Q: The target is a cystatin domain-containing protein from Solanaceae, and the binder is a small designed protein.
Target sequence: MRTTAMRSFCPTEHRPLFFPIYYRQIEQSNGFDIYDYPGISSLAGIGPYPEFNEEAELLTELANRAIREYNEKECNVFKYKLLKIEKVNTQLTGYREYFMTVKVFNLTLATPIETFQIHAAKRVYNNDKFILCCRPKEEAADG
Starting binder sequence: NKEPVISKALAQELVTNFLKLANQYRIVKAMPDSADVQLAKRSIYRDMRMIRQAFIDAHEEDPGDETLKRIIDFLKEQLKEVLQ

The predicted pose of the binder on its target:
Amino acid sequence: MRTTAMRSFCPTEHRPLFFPIYYRQIEQSNGFDIYDYPGISSLAGIGPYPEFNEEAELLTELANRAIREYNEKECNVFKYKLLKIEKVNTQLTGYREYFMTVKVFNLTLATPIETFQIHAAKRVYNNDKFILCCRPKEEAADG
Amino acid sequence: NKEPVISKALAQELVTNFLKLANQYRIVKAMPDSADVQLAKRSIYRDMRMIRQAFIDAHEEDPGDETLKRIIDFLKEQLKEVLQ
């Protein structure tokens, strides 16, 4: 049952036009940045997960593991500490995948707060967990 | 007698997602061809295969589970239909 006040009033038959733009957005941001589109909640792809604090223990574990692994690499001379998970996108396929945008502190330089992107996954039927990507967000911010 | 590798609730959620993806694939397939349409088709198809693969992997852990076998066969038929 749908509520009339909550629905987007896109032309009734034009929802399919958003699918290709959505997938381009996913491709361009590696899953970390998507805009709201009418009907996105009916897609089974990567989508916003505003309730991510309900899984705060798991997500903090994954994010800390990812940053620890990043710090342990010899090619990464700066060391970081997790401060906050700002935003999460998620998808359920053969894995529960999380695309986390996080704020971190640069322990080496004691510089302003920086942003990292962490892609992690948990297998749907057991506790196997994987860190697939952990990297500084490439766009420089003023400050 | 053992617990199913994939719970009934999780299996229902995964199959539901698969069917949503199959519907999305059919919609995008009907659009005029473009680079964006081709990207969408690849992405949707990959996600559908990942869901089916989860059931295949679970079935390898419990080969006697007839429910997993039936789900795998059903998803295989759905994949065939979207590709025709």
């Amino acid at each position: 049952m749908r509520t009339t006040a909550m629905r987007s009033f896109c032309p009734t038959e034009h929802r399919p036009l958003f699918f290709p733009i959505y997938y381009r957005q996913i491709e361009q941001s590696n899953g970390f940045d998507i805009y709201d589109y009418p009907g996105i909640s009916s897609l089974a792809g990567i989508g916003p997960y505003p309730e991510f604090n309900e899984e705060a223990e798991l997500l903090t574990e994954l994010a800390n593991r990812a940053i620890r692994e990043y710090n342990e690499k010899e090619c990464n001379v700066f060391k970081y500490k997790l401060l906050k998970i700002e935003k999460v996108n998620t998808q359920l396929t053969g894995y529960r995948e999380y695309f986390m945008t996080v704020k971190v502190f640069n322990l080496t330089l004691a510089t302003p707060i920086e942003t990292f992107q962490i892609h992690a996954a948990k297998r749907v039927y057991n506790n196997d967990k994987f860190i697939l990507c952990c990297r500084p967000k490439e766009e420089a911010a003023d400050g | 007698n053992k617990e199913p590798v994939i719970s009934k609730a999780l299996a229902q959620e995964l199959v539901t997602n698969f069917l949503k993806l199959a519907n999305q694939y059919r919609i995008v397939k009907a659009m005029p061809d473009s680079a964006d349409v081709q990207l969408a088709k690849r992405s949707i198809y990959r996600d559908m295969r990942m869901i089916r693969q989860a059931f295949i992997d679970a079935h390898e852990e419990d080969p006697g589970d007839e429910t997993l076998k039936r789900i795998i066969d059903f998803l295989k038929e759905q994949l065939k239909e979207v590709l025709q």
Everything said here about structure and binding is a structural model's likely but unverified prediction. The first mutant carries N23→E, in the binder's helix 1. How does it compare with the parent, the starting design?

A: Predicted affinity is essentially unchanged, so the parent stays as it is. N23 has no steady contact with the target, and neither does E23. The mutation adds a negative charge, but probably too far from the target's surface to matter much.

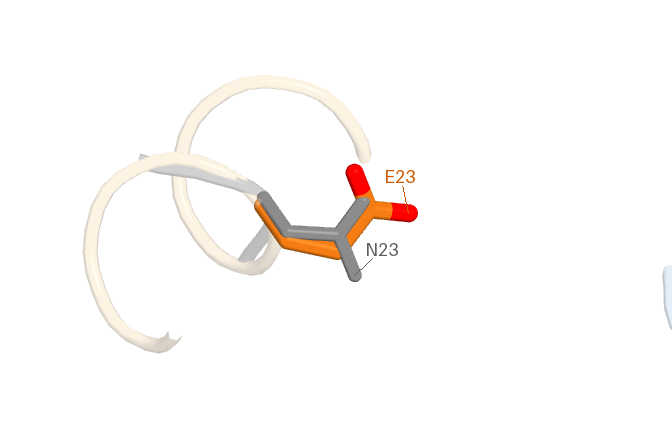
N23→E on the binder, with the old side chain in gray and the new one in orange; target residues would be blue, but none is close enough to be drawn. The close-ups each come from a single predicted structure, whose polar contacts are dashed; a bond that most other predictions lack is treated as absent in the text.

Q: Next is L14→K, also in helix 1. What does a lysine do there?

A: It is predicted to impair binding severely, and the parent is kept. In the parent, L14 lies against the target's L92 and T93. With K14 the model no longer settles on a reliable placement of the binder, so the new contacts can't be read. A likely reason is that a charged side chain is a poor replacement for a greasy one beside L92.

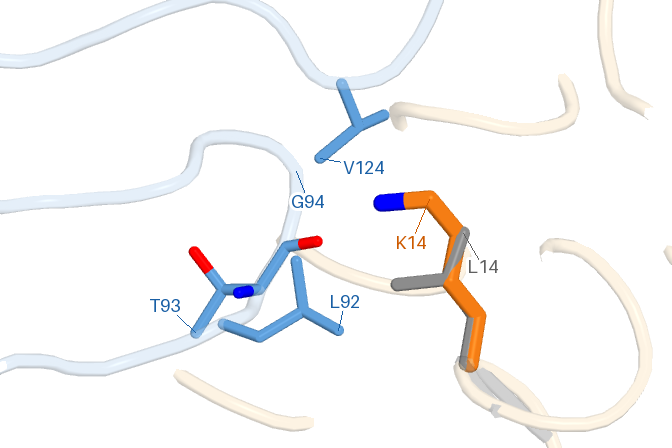
L14→K laid onto the earlier design's pose, with the target's L92, T93, G94 and V124.

Q: The next mutant has two mutations, L10→F/L39→T. Position 10 is in helix 1 and position 39 in helix 2. Does the pair help?

A: No, the double mutant ranks lower than the parent and is dropped. F10 keeps the leucine's contact with the target's V124 and adds one with L92. At the other site, L39 touches R24 and E27, while T39 keeps only E27. Away from both mutations, the binder's D47 loses its contact with T93. The smaller, more polar threonine may cover the target less well, but the two mutations came together, so neither can be blamed alone.

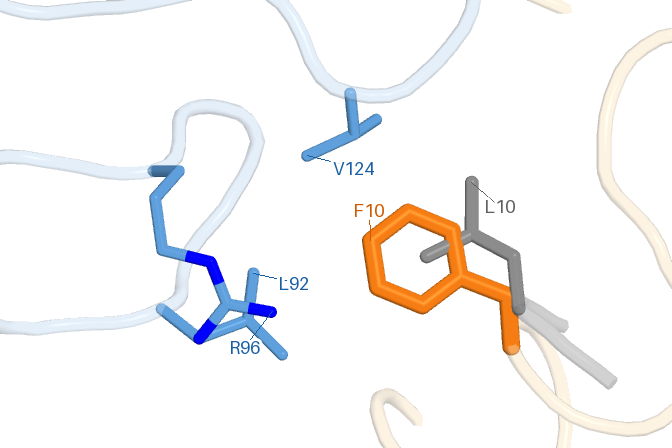
L10→F on the binder, with the target's L92, R96 and V124.

Q: I27→V takes one carbon off a helix 1 side chain. Is that enough to matter?

A: Apparently not: the mutant ranks level with the parent, which stays in place. I27 touches the target's P16 and F19, and V27 keeps only F19. Both side chains are greasy and similar in size, which probably explains why so little changes.

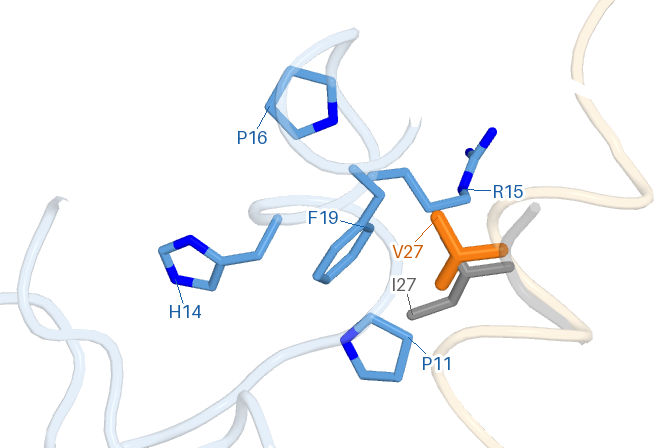
I27→V on the binder, with the target's P11, H14, R15, P16 and F19.

Q: E61→D, in helix 2, keeps the negative charge on a shorter side chain. What follows?

A: No real change in predicted affinity, and the parent remains. E61 rests against the target's Y125, whereas the shorter D61 only just reaches it. The contact is thinner at no visible cost, so it probably contributes little in this parent.

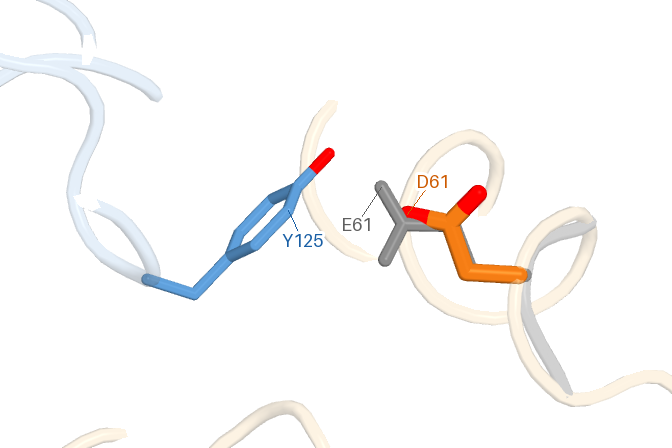
E61→D on the binder, with the target's Y125.

Q: Another double mutant: L21→F in helix 1 with S43→M in helix 2. How does it fare?

A: It ranks higher and becomes the new parent, carrying F21 and M43. L21 touches the target's A44, and F21 reaches both A44 and G45. S43 touches Y23, and M43 covers Y23 and I26. The binder's L14 also gains V124, while I27 loses P16 and D47 loses its hydrogen bond to Q91. Two larger, greasier side chains probably cover more of the target's surface, but this mutant can't show how the gain divides between them.

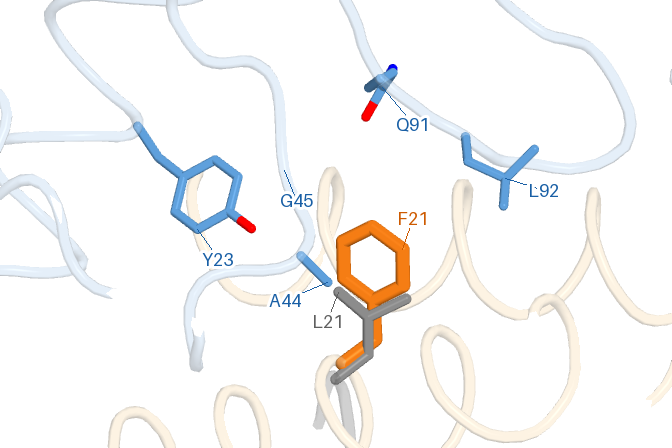
L21→F on the binder, with the target's Y23, A44, G45, Q91 and L92.

Q: Back to position 10, now with L10→W alone. Does a large aromatic suit it?

A: It is tolerated: predicted affinity is about the same, and the parent keeps L10. In this parent, the leucine touches the target's V124 and Y125. W10 holds V124, swaps Y125 for L92, and uses its side chain to hydrogen-bond to the backbone of V124. Elsewhere, the binder's I27 regains P16. The gains and losses may roughly cancel.

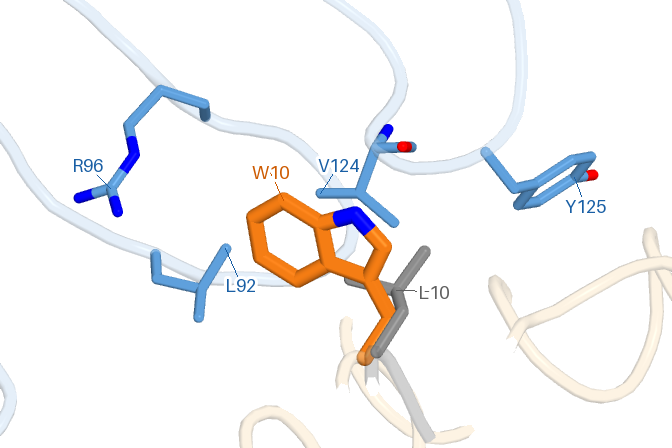
L10→W on the binder, with the target's L92, R96, V124 and Y125.

Q: K20→R, in helix 1, swaps one positive charge for another. Any difference?

A: None to speak of; the two rank alike and the parent stands. K20's side chain hydrogen-bonds to the backbone of the target's S41 and lies against S42 and A44. R20 makes only loose contact with those three residues. Since losing the firmer contacts costs nothing noticeable, they probably add little to predicted binding.

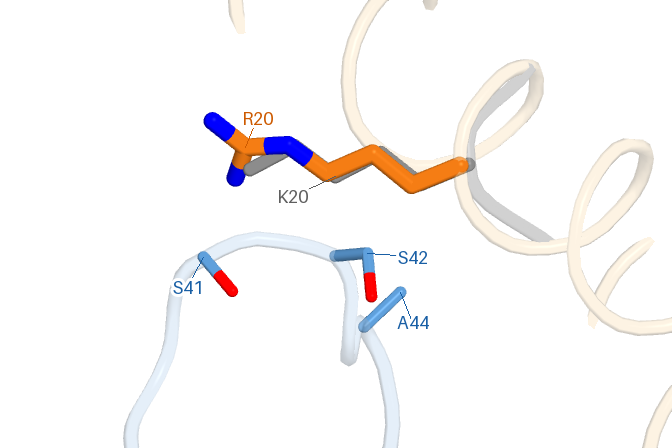
K20→R on the binder, with the target's S41, S42 and A44.

Q: D47→N, in helix 2, removes a negative charge and barely alters the size. Is the charge useful?

A: Seemingly not, because the mutant is predicted to strengthen binding and becomes the new parent, with N47 added to F21 and M43. The listed contacts don't explain it: D47 and N47 both rest on the target's T93. One possible reason is that a neutral polar side chain is more at ease than a charged one beside the uncharged T93 and Q91.

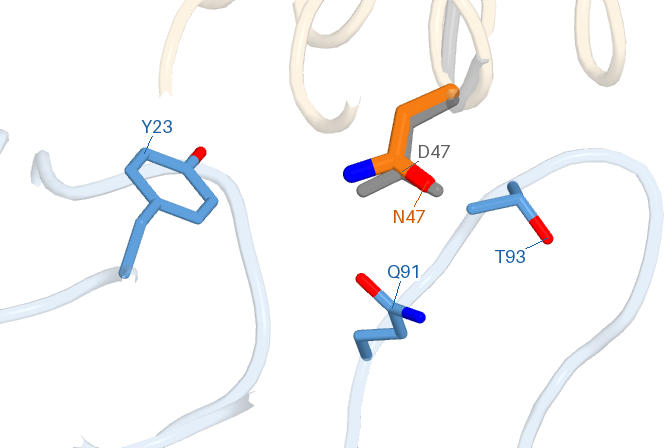
D47→N on the binder, with the target's Y23, Q91 and T93.

Q: A40→M puts a long, greasy side chain in the middle of helix 2. Does the extra reach pay off?

A: It doesn't; predicted affinity falls, and the parent keeps A40. The alanine touches the target's Y23, while M40 touches F19, P20 and Y23. Yet contacts around it are lost: Q24's hydrogen bond to the backbone of A44, M31's contact with P20 and D36's with R24. The larger side chain may be crowding its neighbors.

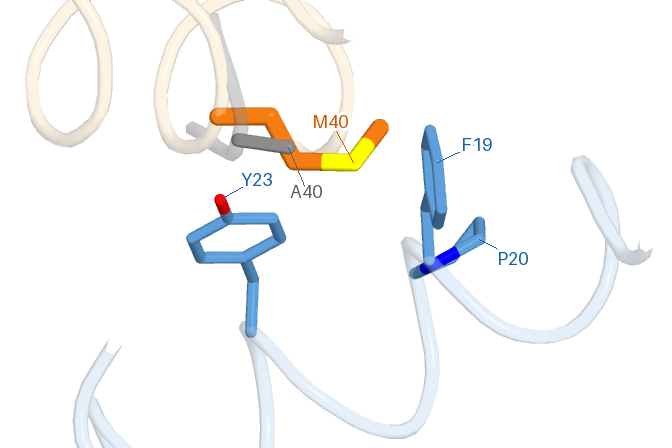
A40→M on the binder, with the target's F19, P20 and Y23.

Q: The same position again, in a double mutant: A40→E/E61→Y. Could a charge do better at 40, with an aromatic at 61?

A: The pair ranks far lower than the parent and is not carried forward. E40 gains a salt bridge with the target's R15 and touches F19 and Y23. Y61 settles against Y125, which E61 only just reaches in this parent. Against that, the binder's L10 loses Y125, and M31 loses P16 and P20. The new contacts evidently don't make up for the change. A bulky, charged side chain at 40 is a plausible cause, but E61→Y may share the blame.

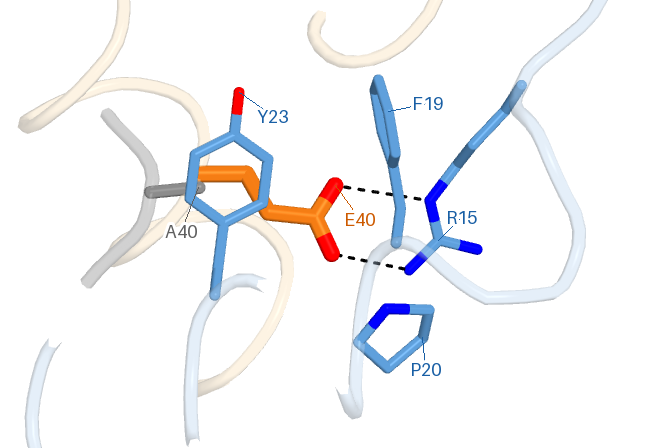
A40→E on the binder, with the target's R15, F19, P20 and Y23.

Q: Then A40→K, alone, with the opposite charge?

A: This one also is predicted to weaken binding, and A40 stays in the parent. K40 still touches the target's Y23, as alanine does. Around it, the binder's V28 trades F19 for Y23, Q24 gains L43, L10 loses Y125 and M31 loses P16. The binder's D36 also ends up near the target's E27, an unfavorable pairing of like charges. Methionine and lysine each rank lower on their own here, so size is a likelier problem than charge.

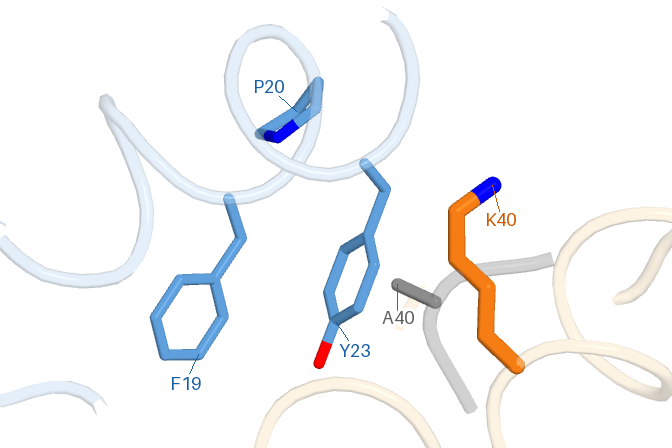
A40→K on the binder, with the target's F19, P20 and Y23.

Q: Now I44→L/D57→F, both in helix 2. What does this pair do?

A: Very little: the mutant ranks on a par with the parent, which is kept. L44 touches the target's Y23 just as I44 does. D57 sits loosely near R123 and Y125, and F57 lies firmly against Y125. Several helix 1 contacts shift, including the loss of Q24's hydrogen bond to the backbone of A44. The new aromatic contact may be offset by those shifts, though the pair can't separate the two effects.

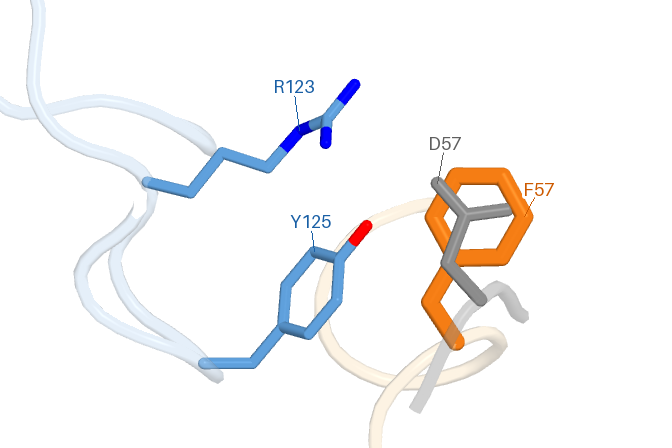
D57→F on the binder, with the target's R123 and Y125.

Q: D36→W, at the start of helix 2, gives up a charge for the largest aromatic side chain. Is that a fair trade?

A: By prediction, yes: the mutant ranks higher and becomes the new parent, now with F21, W36, M43 and N47. D36 forms a salt bridge with the target's R24 and touches P20. W36 gives up R24 and lies across F19, P20 and Y23. The binder's Q24 moves from F19 to L43 and A44, and M31 loses P20. A broad aromatic probably suits this greasy, largely aromatic patch better than a small acid does.

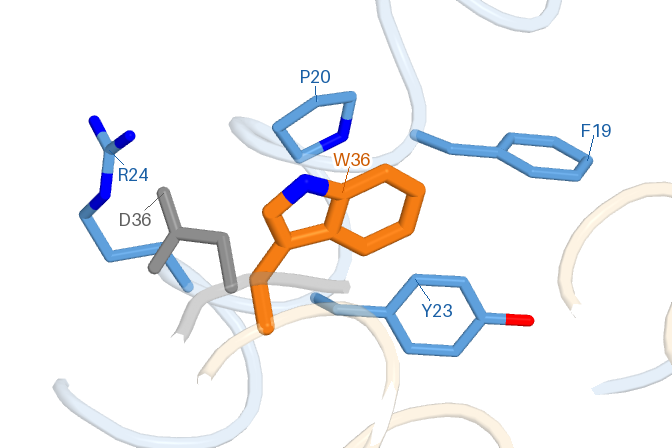
D36→W on the binder, with the target's F19, P20, Y23 and R24.

Q: M50→V, in helix 2, shortens a greasy side chain. Does it matter?

A: It does, as predicted affinity is lower and the parent keeps M50. Both side chains touch the target's T93 and Y95, so the direct contacts don't show the cost. Further away, the binder's L10 loses Y125, L14 loses V124 and N17 loses its packing against L92. The shorter valine may fill the space less well.

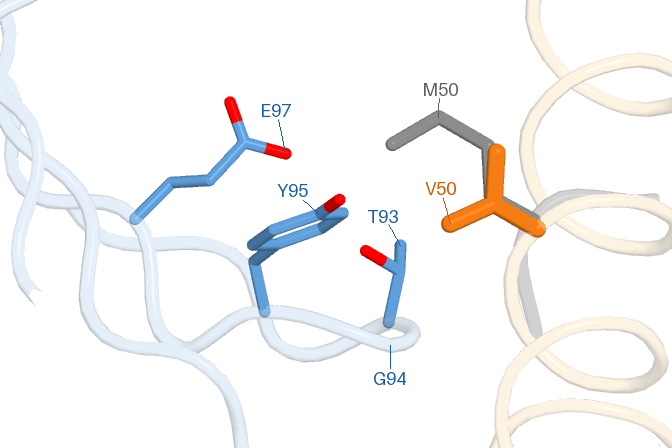
M50→V on the binder, with the target's T93, G94, Y95 and E97.

Q: And F21→L/N47→D, which puts back the starting residues at two positions?

A: The double mutant is predicted to impair binding badly, so the parent is kept. L21 holds the target's A44 but loses G45. D47 keeps T93 but loses the hydrogen bond that N47 makes to Q91. The binder's Q24 also loses its packing against A44. A smaller side chain at 21 and a charge at 47 may both hurt, but their shares can't be told apart.

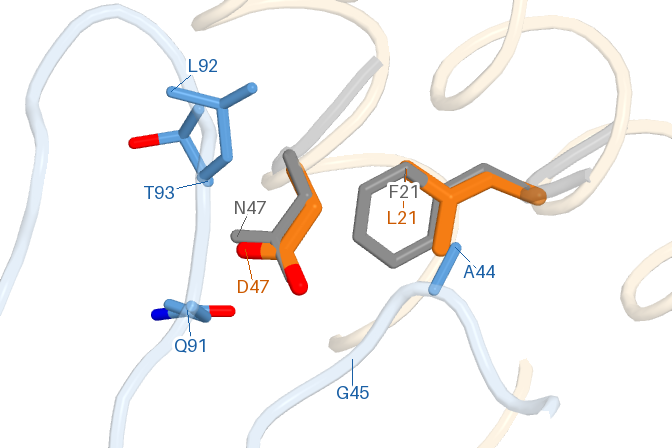
F21→L/N47→D on the binder, with the target's A44, G45, Q91, L92 and T93.

Q: Which design comes out best overall?

A: The parent that carries L21→F, D36→W, S43→M and D47→N. It is predicted to bind far better than the starting design.
Final binder sequence: NKEPVISKALAQELVTNFLKFANQYRIVKAMPDSAWVQLAKRMIYRNMRMIRQAFIDAHEEDPGDETLKRIIDFLKEQLKEVLQ

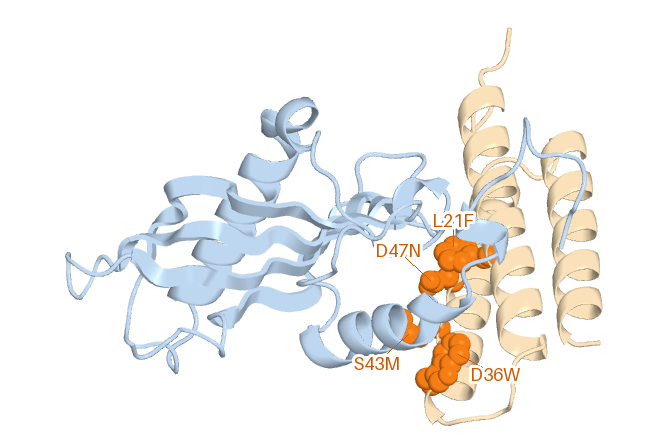
The whole final complex, with the target in pale blue, the binder in pale orange, and the side chains at 21, 36, 43 and 47 as orange spheres.

Q: What does this target want from a binder, then?

A: The predictions favor greasy side chains along helix 1, facing the target's L92, V124 and A44. Leucine belongs at 14, where lysine does great harm. Position 10 accepts leucine or tryptophan. Phenylalanine looks good at 21, though it was only ever changed along with another residue.

In helix 2, position 36 favors a broad aromatic against F19, P20 and Y23. Position 40 needs to stay small: alanine outranks every mutant with a larger residue there, although the glutamate came with a second mutation. Methionine is favored over valine at 50. It also appears to suit 43, beside I26, but that mutation arrived together with L21→F. Position 47 favors a neutral, polar asparagine near Q91 and T93 over an acid.

Polar contacts frame the greasy ones. In the final model, E13 pairs with the target's R96, D57 pairs with R123, and N17 and Q24 hydrogen-bond to the target's backbone. E13, N17 and Q24 were never mutated, so their worth is untested. Positions 20, 23, 27 and 61 tolerate the mild single changes tried.

What to avoid is a charge in the greasy stretch at 14, bulk at 40, and judging a mutation by its new contacts alone: M40 gains some and still ranks lower.